Scientist: The target is a winged helix-turn-helix transcriptional regulator from Rhizobium, possibly just one domain of it.

Its sequence is: MQRAAAAQSDFLGIMANRHRLHILFLLLESEHSVRDLMRELNETPVGVSRHLTILRDNNIVRSRRCGKNVRYSLTCPNTVQMVKAIAEICCQRDKEVEEE

The starting binder, a 79-residue minibinder, is: SIAKRLAKANEEDIERFARVAKKIALKWYREAVKEIKDPEEAKKLKKKTEKRFAKLIETFIDLREQLKKKAKKKKKKNQ

Modelled complex:
């Protein structure tokens, strides 16, 4: 078992990568396959798989077999908390702008 | 979509993101530091957390810029 302090700092470092942060926002909206993520990130299968492996090894995402495809989803509550809080601020601002 | 909203984030949104994310990161640090008895290890963890948080904010700004550029290119391609 890792110390809680080291684990929390590791999550911040893992999230501090442009491709991984993008993946986390996409997975917040829904499950995605590797093909979906390749298209959204405009990346190769190898590039996407490398980031997904990092995320899965750190228990941030999980995979589920769906027919011939593998789909990924968020599983770490702390990561969901951070990503969701950031995303909701954007949504709230749009509503506040309508007060003209 | 989240990508579209992120591309529209302005400076005020980024500052708000930083404040909220900082509160969450500090909460995580405070919980983690409870198990650390050595003051030097606690100071090292604080510095590491602050550095990684700053990198996260930089990463978010970089992602926003990239998504903004992608949205602009997509409009030109669709004409």
């Amino acid at each position: 078992m890792q110390r809680a302090a080291a684990a929390q700092s590791d999550f911040l470092g893992i999230m501090a990568n442009r491709h991984r942060l993008h993946i986390l926002f996409l997975l917040l909206e829904s499950e995605h396959s590797v093909r979906d993520l390749m298209r959204e990130l405009n990346e190769t299968p190898v590039g996407v798989s490398r980031h997904l492996t990092i995320l899965r090894d750190n228990n941030i995402v999980r995979s589920r077999r769906c027919g011939k495809n593998v789909r990924y989803s968020l599983t770490c509550p702390n990561t969901v908390q951070m990503v969701k809080a950031i995303a909701e601020i954007c949504c709230q601002r749009d509503k506040e702008v309508e007060e003209e | 979509s989240i990508a579209k909203r992120l591309a529209k984030a302005n400076e005020e949104d980024i500052e708000r993101f930083a404040r909220v994310a900082k509160k969450i990161a500090l909460k995580w640090y405070r919980e983690a530091v409870k198990e650390i008895k050595d003051p030097e290890e606690a100071k090292k963890l604080k510095k590491k957390t602050e550095k990684r948080f700053a990198k996260l904010i930089e990463t978010f700004i970089d992602l926003r810029e990239q998504l903004k550029k992608k949205a602009k290119k997509k409009k030109k391609k669709n004409q």

Where does it sit?

Colleague: Three binder helices lie across a mostly helical site. The target offers hydrophobic L12, M15, L21, F25, M82, I86 and I89, along with charged D10, R18, E29 and R93. All the structures and outcomes here are computed predictions, with no assay behind them.

Scientist: Take the binder swaps E35→W + L56→M. Would that candidate bind less well than the starting design?

Colleague: Yes, less well, by prediction. In helix 3, L56 rests against target M15, A16 and L21; methionine keeps only M15 and adds L12. In helix 2, W35 reaches target Q2, where glutamate merely grazed A4. Losing the L21 contact may matter, but either swap could be responsible.

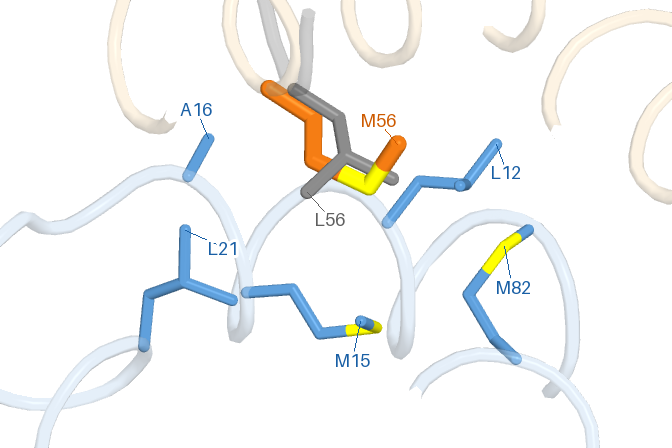
The L56→M swap near target L12, M15, A16 and L21, with the old side chain gray, the new one orange and target residues blue. Only one of the repeated predictions is pictured each time, with dashes for its possible hydrogen bonds; the text goes by what most predictions agree on, which may be fewer bonds.

Scientist: Relative to the starting design, would L6→I + R52→D be expected to raise or lower binding?

Colleague: Raise it, most likely, so this becomes the current lead. In helix 1, I6 lies against target F25 as leucine did. In helix 3, D52 keeps contact with target L12 and G13 but gives up arginine's salt bridge to D10 and hydrogen bond to the S9 backbone. Those polar links seem dispensable. Elsewhere, binder I2 gains target A87 and binder A25 gains target L12, though neither swap can take the credit alone.

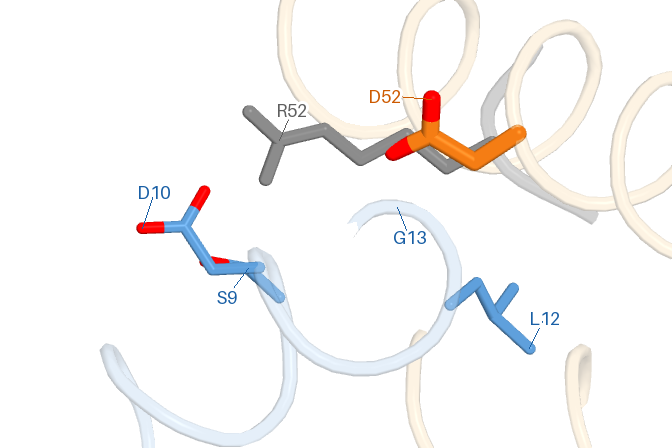
The R52→D swap beside target S9, D10, L12 and G13.

Scientist: So if I introduce F17→M + T59→A, does predicted binding go down?

Colleague: No, it goes up, and the current lead now carries these swaps too. In helix 2, M17 covers target I86 and I89 just as phenylalanine did. In helix 3, A59 keeps target A16 and N17 but lets go of R18 and L21. Binder D62 now nestles against target R18, and binder I2 picks up target L28. Perhaps the smaller alanine lets its neighbors settle closer, though methionine could be what helps.

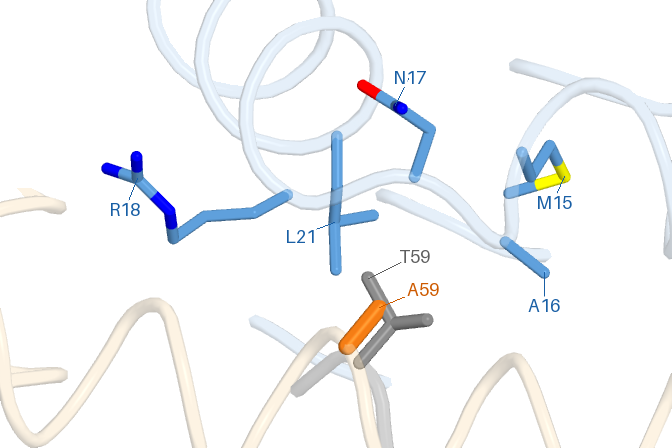
The T59→A swap near target A16, N17, R18 and L21.

Scientist: Is A3→Y + R5→I expected to be affinity-enhancing or affinity-reducing?

Colleague: Expected to be reducing. Both are in helix 1. A3 has no lasting contact, and tyrosine only skims target L26 and E29. I5 retains arginine's contact with target C91 and adds C90, so the contacts don't explain the drop.

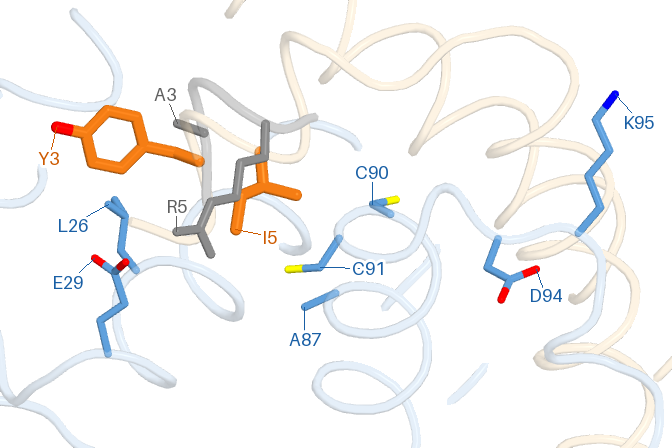
The R5→I and A3→Y swaps with target L26, E29, C90 and C91.

Scientist: Would the E12→K + K70→R candidate bind less well than the current lead?

Colleague: No, it's predicted to bind about as well, so the lead stays. Binder position 12, in helix 2, makes no stable contact with either charge. In helix 3, R70 keeps lysine's hydrogen bond to the backbone of target E40 but loses the salt bridge, which suggests that bridge contributes little.

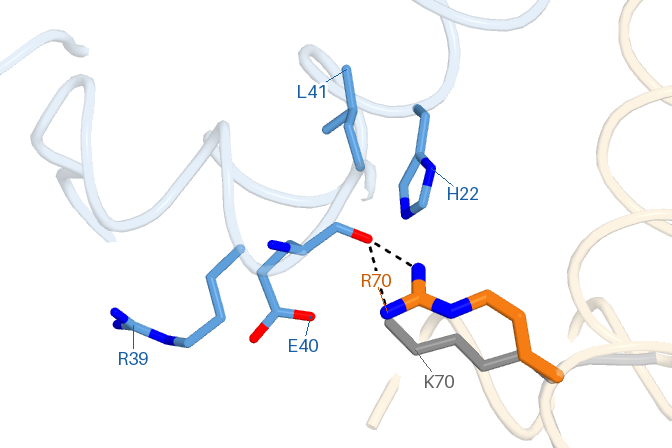
The K70→R swap near target R39, E40 and L41.

Scientist: Would A3→Y + D13→A be expected to raise or lower binding?

Colleague: Lower it, most likely, and by a lot. This time Y3 lies against target L26 and hydrogen-bonds to its backbone. But in helix 2, A13 loses aspartate's salt bridge to target R93 and only brushes I89 and C90. Binder I2 also slips off target L28. The drop is larger than with the earlier tyrosine candidate, so I suspect the missing bridge.

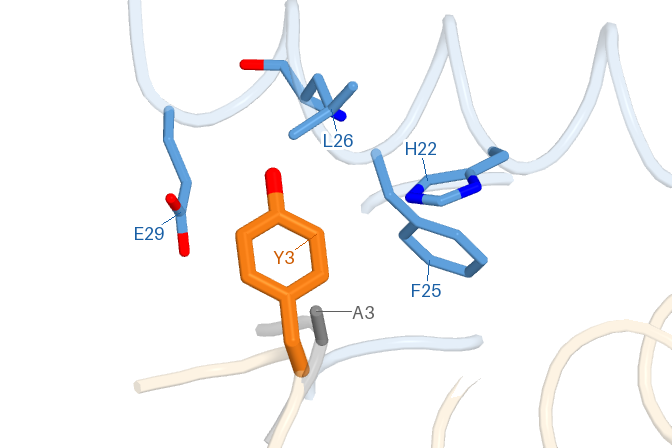
The A3→Y swap near target F25, L26 and E29.

Scientist: If I introduce I24→V + D52→S, does binding go down?

Colleague: Yes, it's predicted to drop. In helix 2, V24 still touches target Q81 and M82, with one carbon fewer than isoleucine. S52 keeps target L12 but loses G13. Both side chains shrink, so a looser fit is plausible at either spot.

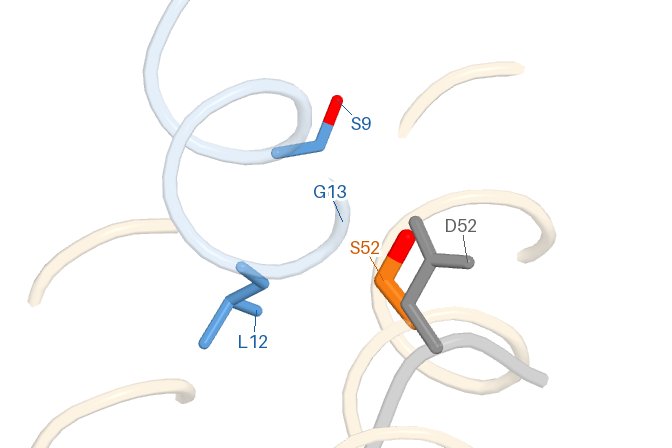
The D52→S swap beside target S9, L12 and G13.

Scientist: Is A21→S + L63→R expected to enhance or reduce affinity?

Colleague: Expected to reduce it. In helix 2, S21 keeps alanine's contact with target M82 but brings a hydroxyl to a greasy surface. In helix 3, L63 spans target R18, L21, H22 and F25. Arginine hydrogen-bonds to target H22 and the L41 backbone, yet abandons L21 and F25. Binder I2 also loses target L28, A87 and its hydrogen bond to E29. The new bonds probably can't repay the lost hydrophobic packing.

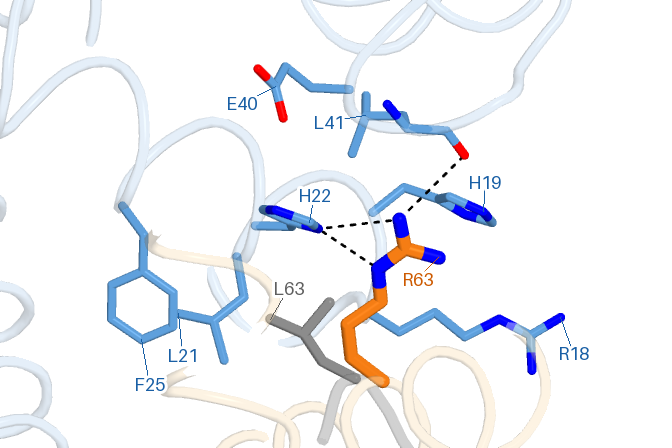
The L63→R swap among target R18, L21, H22, F25 and L41.

Scientist: Would V20→L + D52→Y bind less well than the current lead?

Colleague: Yes, less well in the prediction. In helix 2, L20 adds target A85 to valine's contact with I89. Y52 touches target L12 and G13, as aspartate does. The extra bulk costs no contact, so the reason is unclear.

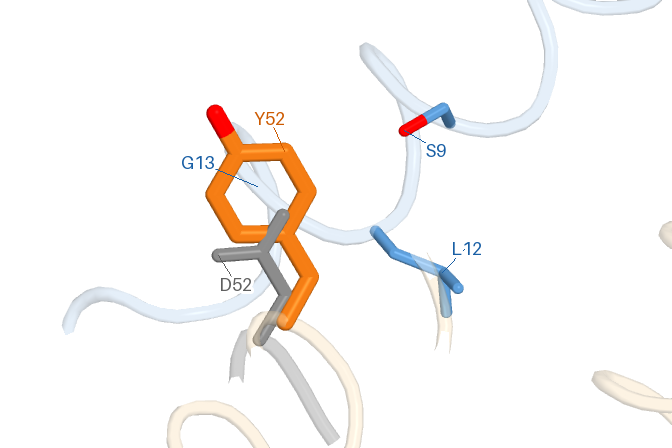
The D52→Y swap next to target S9, L12 and G13.

Scientist: Should we expect A25→Y + K55→V to raise or lower binding?

Colleague: Lower it, most likely. In helix 2, Y25 keeps alanine's contact with target L12 and adds hydrogen bonds to the Q8 and S9 backbone. In helix 3, V55 sits against target A16, which lysine hardly reached. However, binder W28 loses target L12, so the tyrosine may be crowding out a more useful contact.

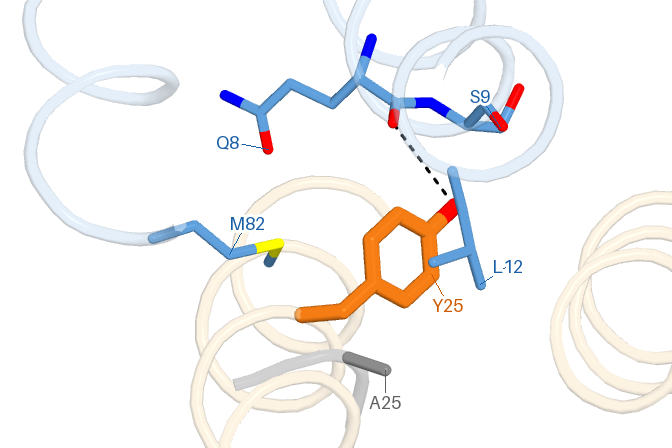
The A25→Y swap with target Q8, S9, L12 and M82.

Scientist: So if I introduce I2→E + K8→Q, does predicted binding go down?

Colleague: Yes, it drops. In helix 1, I2 lies against target F25, L28, E29 and A87. Glutamate keeps the backbone hydrogen bond to target E29, but loses the three hydrophobic partners and sets its negative charge beside E29's. That looks the likelier cause, since Q8 gives up only lysine's glancing contact with target R93.

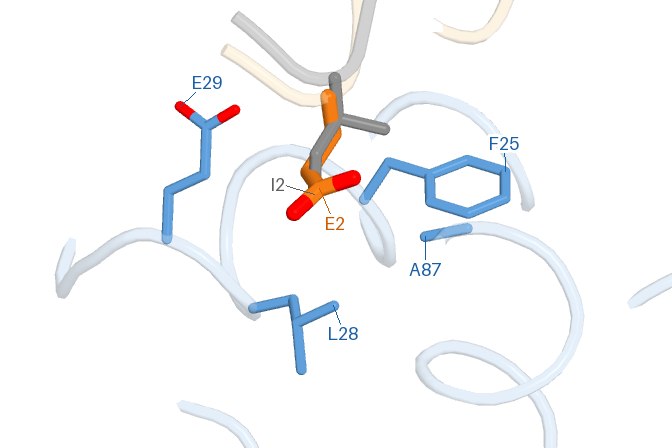
The I2→E swap near target F25, L28, E29 and A87.

Scientist: Is K48→I + L56→W expected to be affinity-enhancing or affinity-reducing?

Colleague: Expected to be strongly reducing. In helix 3, I48 trades lysine's salt bridge with target D10 for contact with L12. W56 also leans on target L12 and hydrogen-bonds to its backbone, but loses L21. Binder W28 comes away from target Q8 and L12, and binder D52 from G13. The large ring may disturb the whole patch, and the lost bridge may add to the cost.

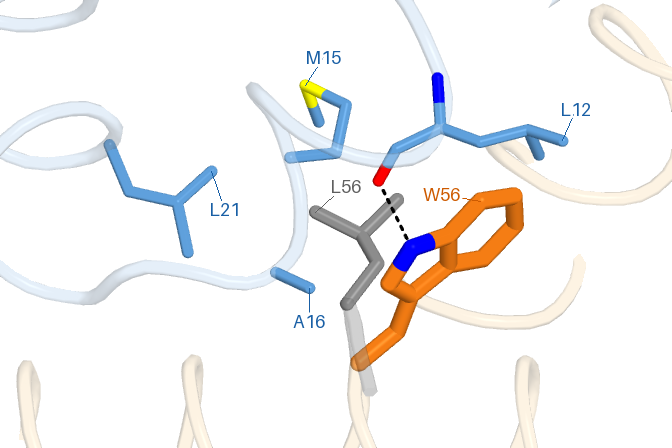
The L56→W swap among target L12, M15, A16 and L21.

Scientist: Would D13→S + A21→K bind less well than the current lead?

Colleague: Yes, far less well, according to the prediction. S13 touches target R93 but cannot form aspartate's salt bridge. K21 loses alanine's contact with target M82, and binder M17 and F60 both lose target I86. A long, charged lysine probably fits this hydrophobic patch badly. Both candidates lacking D13 fall sharply, too, though each carries a second swap.

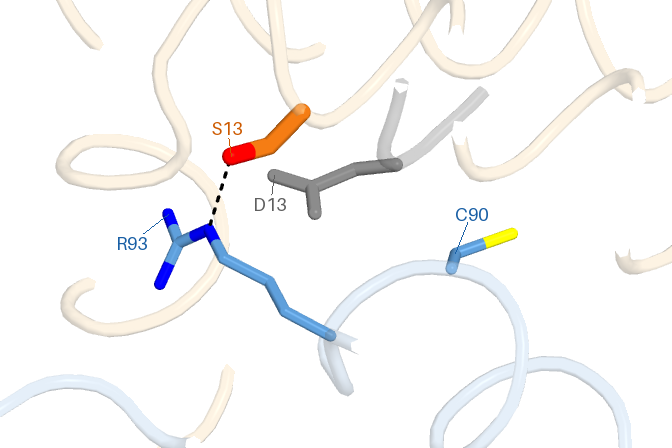
The D13→S swap beside target C90 and R93.

Scientist: Would R5→M + L56→I be expected to raise or lower binding?

Colleague: Lower it, most likely. M5 adds target C90 to arginine's C91 contact, as isoleucine did. I56 keeps target M15 and A16 but exchanges L21 for L12. Methionine and tryptophan here also missed target L21, which suggests that leucine's shape suits the spot, although losing binder R5 may matter as well.

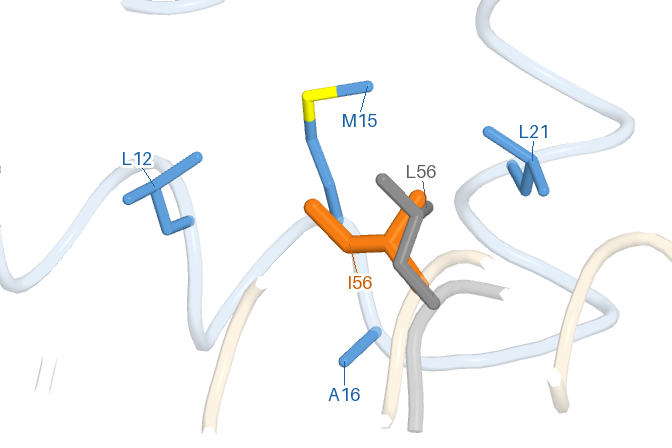
The L56→I swap near target L12, M15, A16 and L21.

Scientist: If I introduce K55→M + Q66→K, does binding go down?

Colleague: No, it's predicted to hold steady, and the lead is unchanged. In helix 3, M55 grazes target A16 as lysine did, and K66 lies against target R18 as glutamine did. Similar contacts fit a similar outcome, even with a positive charge added near that arginine.

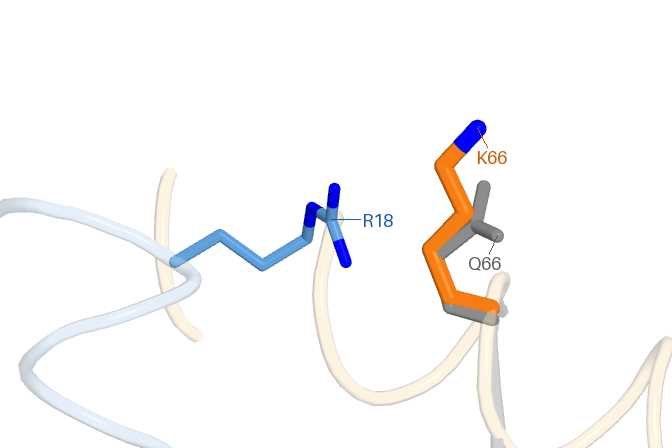
The Q66→K swap next to target R18.

Scientist: Is R16→Q + E31→D expected to enhance or reduce affinity?

Colleague: Expected to do neither. Both are in helix 2. Q16 removes a positive charge near target R93 and touches I89, while D31 loses glutamate's faint contact with target Q8. Easing that repulsion sounds helpful, but the pair brings no clear gain and isn't kept.

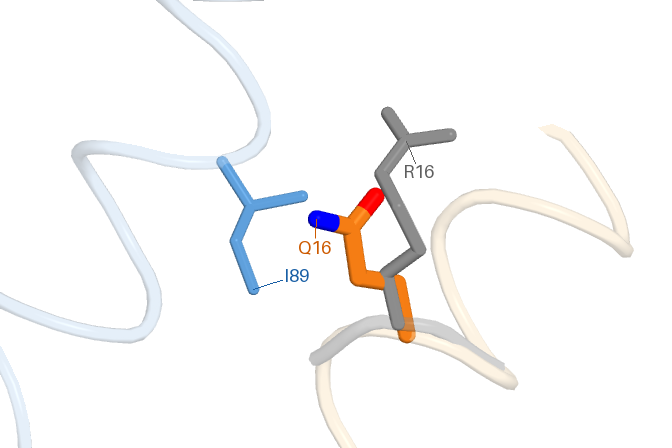
The R16→Q swap beside target I89.

Scientist: Which design comes out best overall?

Colleague: The one carrying L6→I + F17→M + R52→D + T59→A. It is predicted to bind far better than the start, with a confidently modelled interface.

Its sequence is: SIAKRIAKANEEDIERMARVAKKIALKWYREAVKEIKDPEEAKKLKKKTEKDFAKLIEAFIDLREQLKKKAKKKKKKNQ

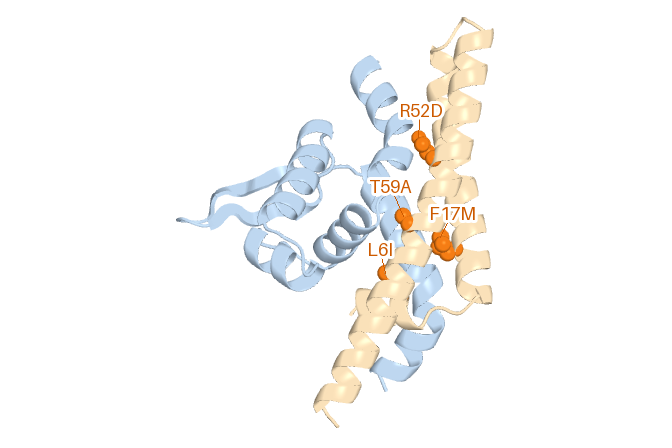
The whole final complex, with the target pale blue, the binder pale orange and side chains that differ from the start as orange spheres.

Scientist: So what does this target want from a binder?

Colleague: The predictions favor a closely fitted hydrophobic face, though the paired swaps make each position's role an inference. Binder I2, I6, F60 and L63 gather around target F25, and leucines at binder 56 and 63 reach target L21. Binder M17, V20, A21 and I24 cover target M82, I86 and I89, while binder W28 spans target L12 and M82. Alanine suits binder positions 21, 25 and 59, and aspartate suits 52.

Among the charges, the best case is for keeping binder D13 opposite target R93. The favored design also pairs binder K48 with target D10 and binder D62 with target R18. Binder positions 12, 16, 31, 55, 66 and 70 appear more tolerant.

The predictions argue against charged side chains at binder 2, 21 or 63, large aromatics at 3, 25, 52 or 56, and hydrophobic replacements for binder R5. Above all, they favor preserving the existing packing over trading it for new hydrogen bonds.